# Substitutions in a minibinder against a DUF2285 domain-containing protein

The binder covered a helical surface of a DUF2285 domain-containing protein from an Alphaproteobacteria bacterium, where leucine, isoleucine and alanine side chains lay among several arginines and a few acidic residues. All structures and binding outcomes here were computed by a model, and none was measured experimentally.

Target sequence: MVSDLDILRVAHLMMHEFGGDAELEAANCIDRMRGQGDRDALLTWARIQRTIAILDLTTTRTGLPN

Starting minibinder, 81 residues: MSLAERLLALLGGAARKILDEVTYEDPKLAFRIFKKVLKAYHDEDDEALQAVVEYYPGDILFIGALVTEIEEFIRLARELN

Computed backbone of the complex, before any changes:
């Protein structure tokens, strides 16, 4: 079971590991889960992807992509 | 009352289900819309947020769901410090 705290934790780990590529890596995970037919995992990665964007905005004030 | 506050009031408790349904249908488009909503919300730019609503007119409930999620995660992130 994936909690809001777990989502936040994974988003931080993705940003640490992938830096500016974290959103793209989350998108790659989404594509992988769709290929596996795993709806719940796909939606979890989409939550992580959105959380990465929120955190990037609050920690990198000038780096928000268009 | 800001547009974001009006959208939040509209949804009540249904936001997650709407967000998940739209996201599953087209994850790339859903994220693109989300990024526009996030920027408008962060900049407190009601005109920009209104433009997103008008550009995607069938998605007003989805946009409200995105605003709800942004609010919840910003609140959570502040409390974990």
């Amino acid at each position: 079971m994936v909690s809001d705290l777990d989502i936040l934790r994974v988003a931080h780990l993705m940003m640490h590991e992938f830096g500016g590529d974290a959103e793209l890596e989350a998108a790659n995970c989404i594509d992988r889960m769709r290929g596996q037919g795993d709806r719940d995992a796909l939606l979890t990665w989409a939550r992580i992807q959105r959380t990465i964007a929120i955190l990037d905005l609050t920690t990198t004030r000038t780096g928000l992509p268009n | 009352m800001s547009l974001a506050e009006r959208l939040l009031a509209l949804l009540g408790g249904a936001a997650r289900k709407i967000l998940d349904e739209v996201t599953y249908e087209d994850p790339k488009l859903a994220f693109r819309i989300f990024k526009k909503v996030l920027k408008a919300y962060h900049d407190e730019d009601d005109e920009a947020l209104q433009a997103v609503v008008e550009y995607y007119p069938g998605d007003i409930l989805f946009i409200g769901a995105l605003v709800t999620e942004i609010e919840e995660f910003i609140r959570l992130a502040r409390e974990l410090n």

Binder helix 2 lay against target R39, L42 and L43, helix 3 ran from target I30 past R50 and I54 to L57, and helix 5 reached target D4 and T51. Each step tested one substitution against the baseline, meaning the best design up to that point.

## Step 1: R16H

R16H, in binder helix 2, was computed to be neutral. The arginine had sat near the like charges of target R47 and R50, whereas histidine made no consistent contact. Removing that possible repulsion brought no evident benefit, and the starting design remained the baseline.

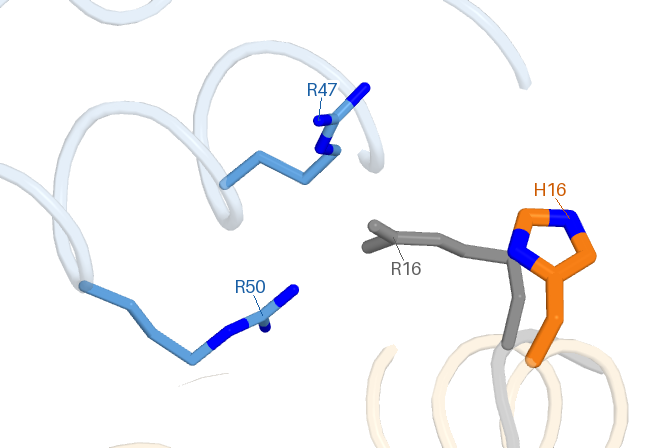
R16H beside target R47 and R50, with the old side chain in gray, the new one in orange and target residues in blue. Here and below, any dashes link polar atoms that lie close in one sampled model; a bond that most other predictions lack is treated as absent in the text.

## Step 2: F34D

F34D, in binder helix 3, was computed to be strongly unfavorable and was dropped. The phenylalanine had rested against target R50 and I54. With aspartate, the binder could not be placed reliably, so there were no new contacts to interpret. An acid near an arginine may look attractive, but this one probably removed important nonpolar packing and put a charge where water had poor access.

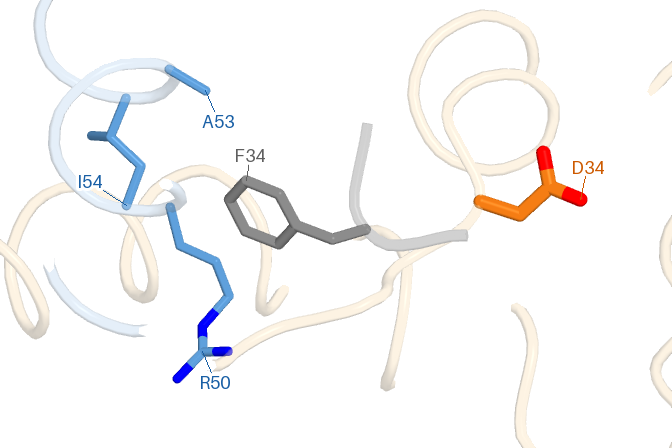
F34D laid onto the earlier design's pose, with target R50, A53 and I54.

## Step 3: R16K

R16K was computed to make little difference and was not kept. Lysine preserved the positive charge but had no lasting contact with target R47 or R50, and binder K35 lost its contact with target A53. Together with the histidine result, this suggested that binder position 16 was fairly tolerant.

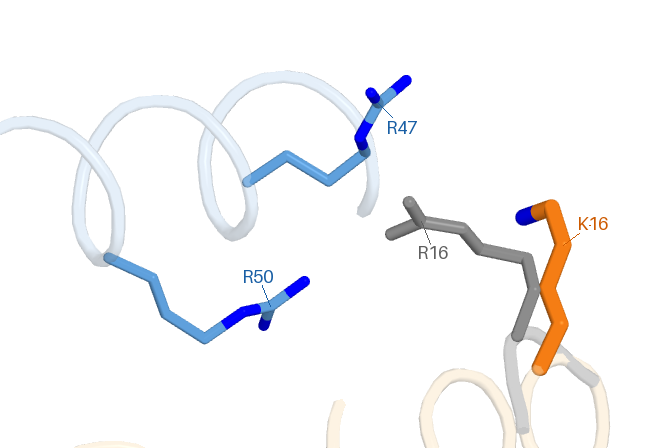
R16K with target R47 and R50.

## Step 4: L8K

L8K, in binder helix 1, was computed to be favorable and entered the baseline. Neither leucine nor lysine consistently touched the target. Elsewhere, binder F34 gained contact with target A53, and binder F73 with target D4. The substitution may have altered how the helices settled, but the contacts offered no direct explanation.

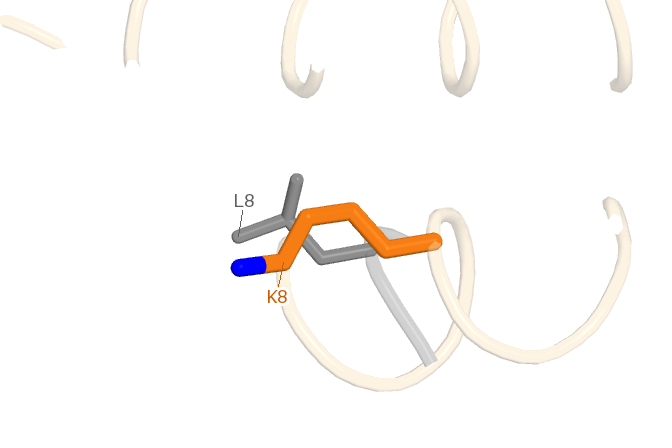
L8K on the binder, with no target residue close enough to draw.

## Step 5: R75E

The charge reversal R75E, in binder helix 5, was computed to be neutral. Although this helix formed part of the interface, neither side chain engaged the target, which probably explained why the sign of the charge mattered little. The baseline kept arginine.

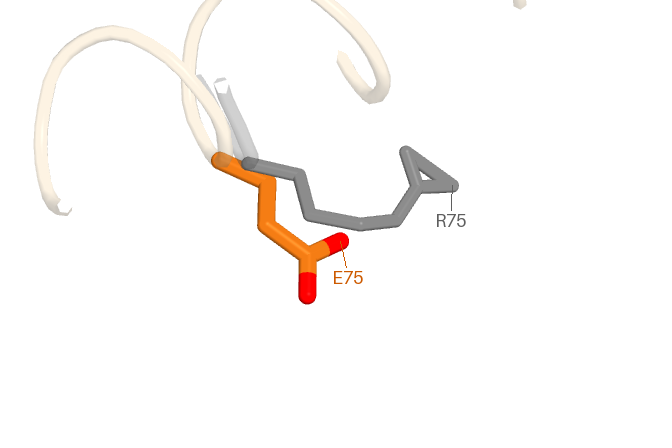
R75E on the binder, with no target residue near enough to show.

## Step 6: L19Y

For L19Y, in binder helix 2, the computed result was unfavorable, so leucine stayed. In the baseline it only grazed target R50. Tyrosine lay more fully against that arginine, and binder T23 gained a hydrogen bond to it. However, binder F34 lost contact with target A53, while binder R16 lost its packing against target R47 and its proximity to R50. The larger ring may have disturbed neighboring packing by more than its own contact was worth.

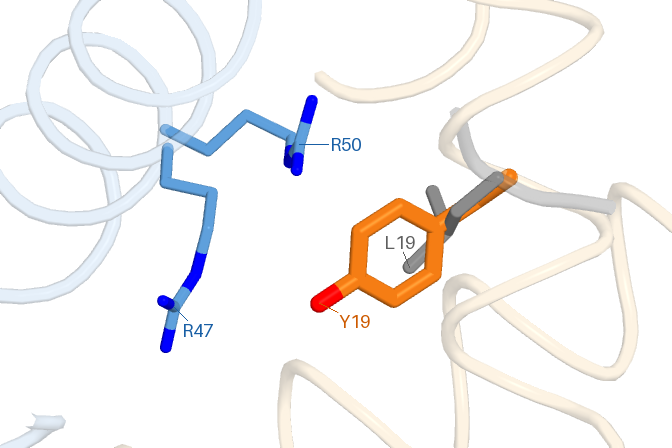
L19Y with target R47 and R50.

## Step 7: D20E

D20E, also in binder helix 2, was computed to be neutral and was set aside. Both acids lay against target L43, so the extra methylene found no new partner. Binder R16 lost the same contacts as in step 6, suggesting that their loss alone had not caused the tyrosine penalty.

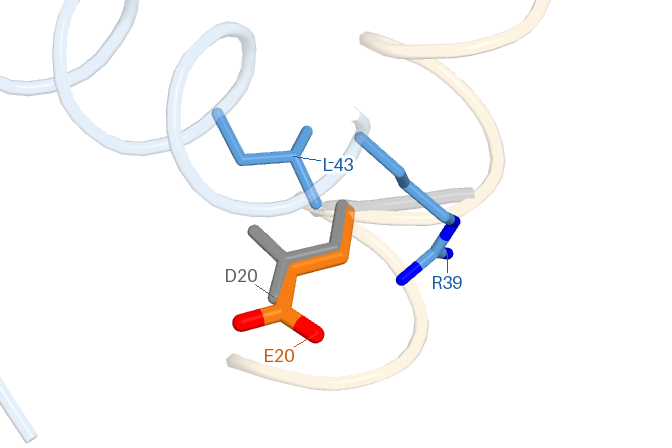
D20E with target R39 and L43.

## Step 8: P27S

P27S, at the start of binder helix 3, left the computed outcome essentially unchanged. Proline had nestled against target I30 and R34, which serine only brushed, and binder L76 lost contact with target L8. This end of the helix apparently tolerated lighter packing. Proline was retained.

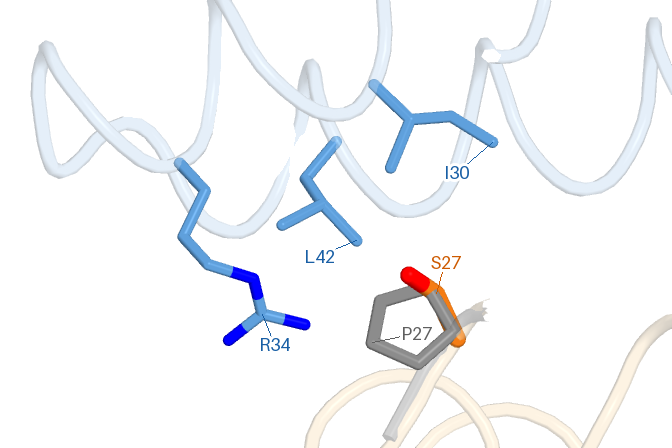
P27S with target I30, R34 and L42.

## Step 9: F73T

F73T, in binder helix 5, was computed to be favorable and joined L8K in the baseline. Phenylalanine had touched target D4, I7 and T51, whereas threonine sat against target I54. Binder E69 lost its packing against target R50 but kept the salt bridge. Plausibly, the compact, beta-branched side chain let helix 5 fit around I54 better than the ring had, despite its shorter reach.

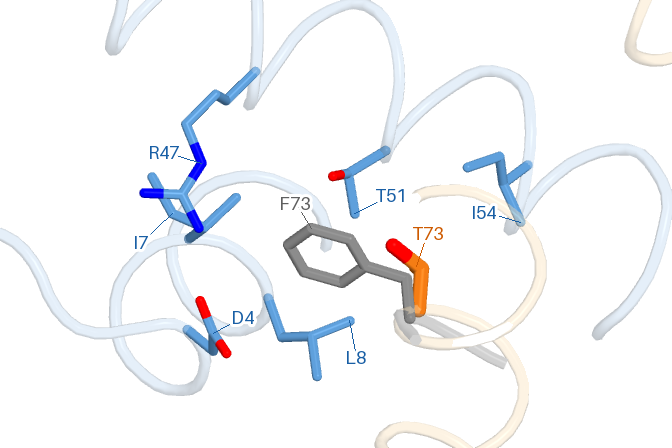
F73T with target D4, I7, L8, R47, T51 and I54.

## Step 10: L11V

The computed effect of L11V, in binder helix 1, was favorable, making the baseline L8K + L11V + F73T. Neither side chain had a persistent target contact, but binder T23 gained a hydrogen bond to target R50. A smaller residue may have adjusted the binder's internal packing. The same bond had appeared with the unfavorable L19Y, so it did not guarantee a gain.

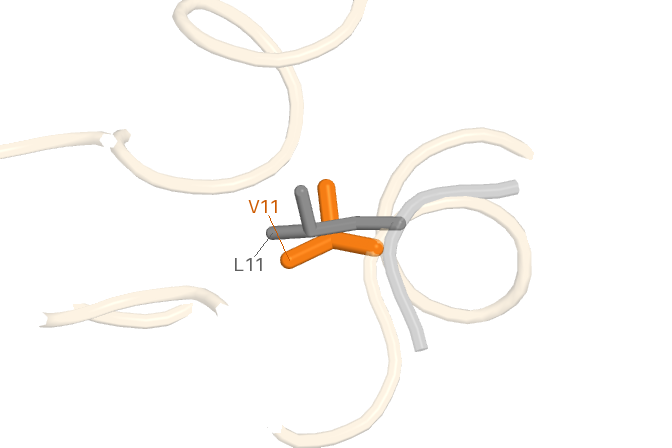
L11V on the binder, with no target residue close enough to draw.

## Step 11: E69W

E69W, in binder helix 5, was computed to be unfavorable and was discarded. Glutamate had formed a salt bridge with target R50, while tryptophan leaned on target R50 and I54. Binder F31 gained contact with target A53, but the hydrogen bond from binder T23 to target R50 disappeared, as did the contacts of binder R16 with target R47 and binder I74 with target I54. The added nonpolar surface probably could not repay the lost charge pairing and the disturbance nearby.

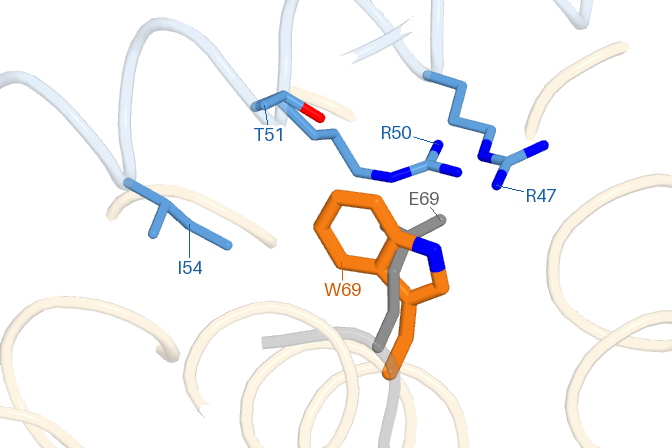
E69W with target R47, R50, T51 and I54.

## Step 12: D20E

Tried on the updated baseline, D20E was again computed to be neutral. Either acid touched target L43, and this time no other contacts changed. Side-chain length seemed to matter little in both backgrounds, and aspartate stayed.

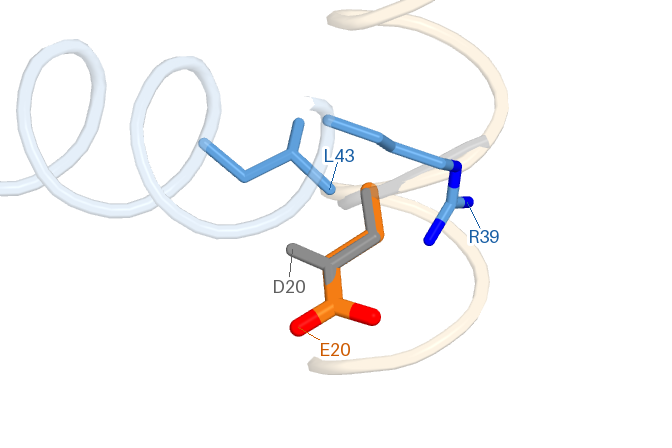
D20E with target R39 and L43.

## Step 13: R6K

R6K, in binder helix 1, produced no appreciable computed change and was not carried forward. Neither residue held a contact with the target, and the positive charge was conserved. Binder L76 lost contact with target L5 at no apparent cost.

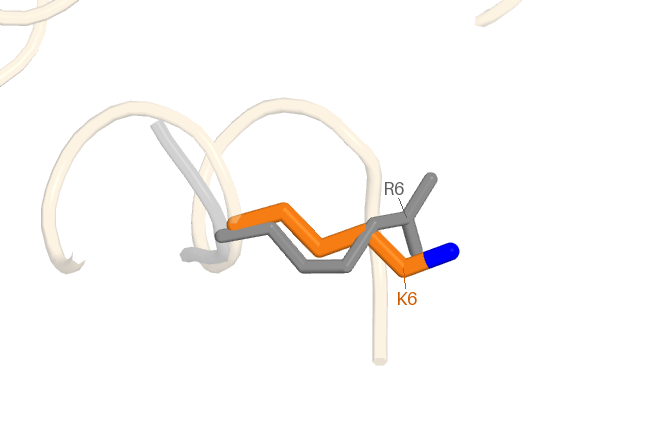
R6K on the binder, with no target residue near enough to show.

## Step 14: K35D

K35D, in binder helix 3, was computed to be neutral, leaving the baseline as it was. Lysine had formed a salt bridge with target E23 and touched target A53, and aspartate did neither. Salt bridges exposed to water often contribute little, because both partners are well solvated when apart. That may have applied here, in contrast to the pairing at target R50.

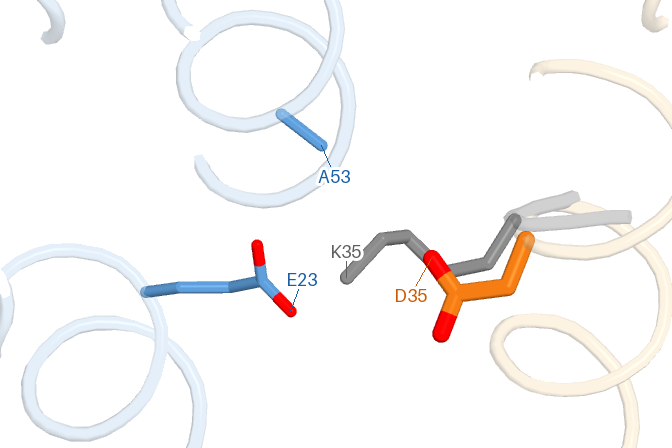
K35D with target E23 and A53.

## Step 15: T23S

With T23S, in binder helix 2, the computed outcome was about level, and threonine was kept. Serine gave up the contact with target L43 but preserved the hydrogen bond to target R50. The methyl group therefore seemed dispensable, while the value of the shared hydroxyl went untested.

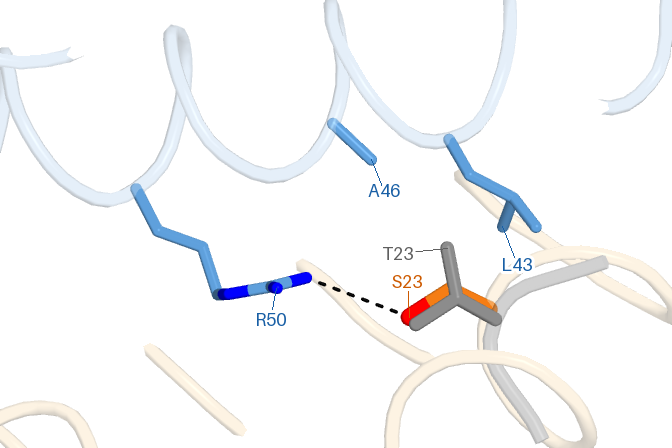
T23S with target L43, A46 and R50.

## Step 16: L80I

L80I, near the end of binder helix 5, was computed to be neutral and was not adopted. Both isomers touched target L5, although binder L76 lost its own contact with that residue. This spot apparently accepted either branching pattern.

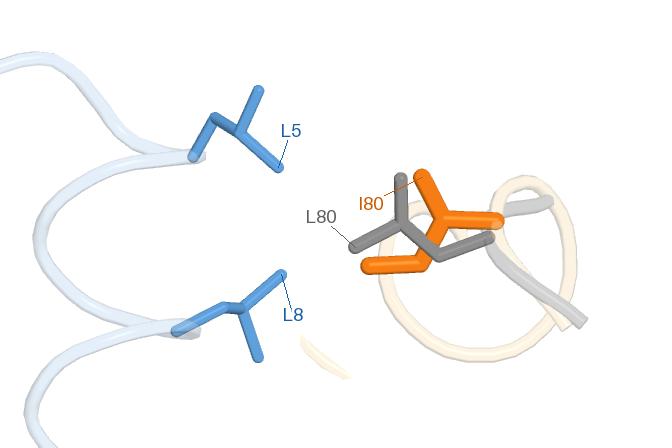
L80I with target L5 and L8.

## Step 17: L76F

L76F, in the same helix, was computed to be neither favorable nor unfavorable. Like leucine, phenylalanine covered target D4, L5 and L8. Binder A77 gained contact with target L8 while binder L80 lost target L5, perhaps an even trade. The baseline kept leucine.

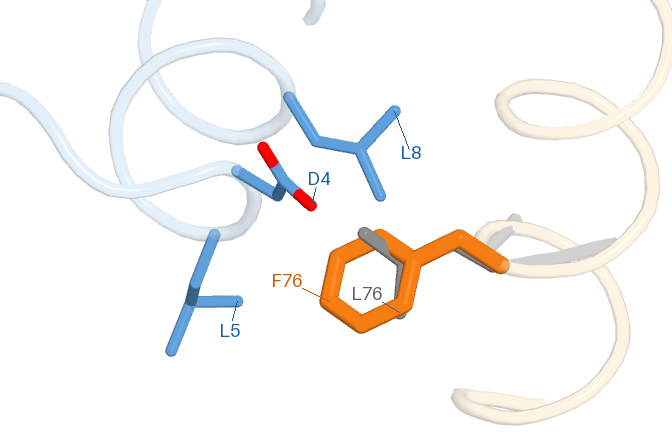
L76F with target D4, L5 and L8.

## Step 18: H42Y

H42Y, in binder helix 3, was computed to be neutral and was left out. Both rings rested against target L57 and T58, and binder L76 lost contact with target L5. The larger ring reached no additional partner, consistent with the unchanged result.

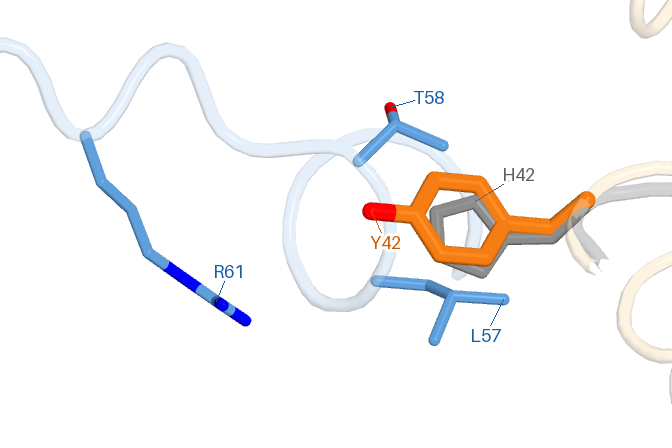
H42Y with target L57, T58 and R61.

## The resulting design and what the target wanted

The best design was L8K + L11V + F73T. It was computed to be far more favorable than the start, with a confidently predicted interface.

Final sequence: MSLAERLKALVGGAARKILDEVTYEDPKLAFRIFKKVLKAYHDEDDEALQAVVEYYPGDILFIGALVTEIEETIRLARELN

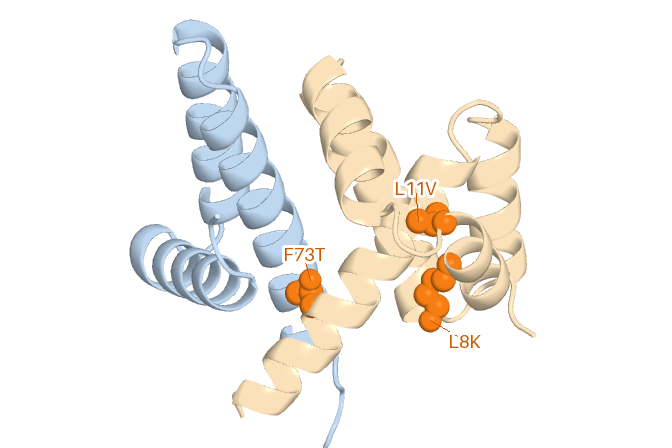
The final complex, with the target in pale blue, the binder in pale orange and the side chains that differ from the start as orange spheres.

The predictions favored nonpolar coverage of the target helix bearing R50, A53, I54 and L57. Binder F34 had the strongest support, flanked by F31 and L38, while I70 and I74 also met target I54. Those flanking residues were never varied, nor was binder Y24, with its backbone hydrogen bond to target R34, so their roles rested on modelled contacts alone. At binder position 73, compact threonine was preferred to phenylalanine.

Around target R50, the favored arrangement had an acid at binder position 69 and a small hydroxyl residue at 23. Away from the interface, lysine at binder position 8 and valine at 11 each helped, presumably indirectly. Binder positions 76 and 80 accepted other hydrophobic residues, 42 accepted another ring, and 16, 20, 27 and 35 tolerated the alternatives tried.

The predictions argued against aspartate at binder position 34 and against bulky aromatics at 19 or 69, where extra packing against target R50 came with losses nearby.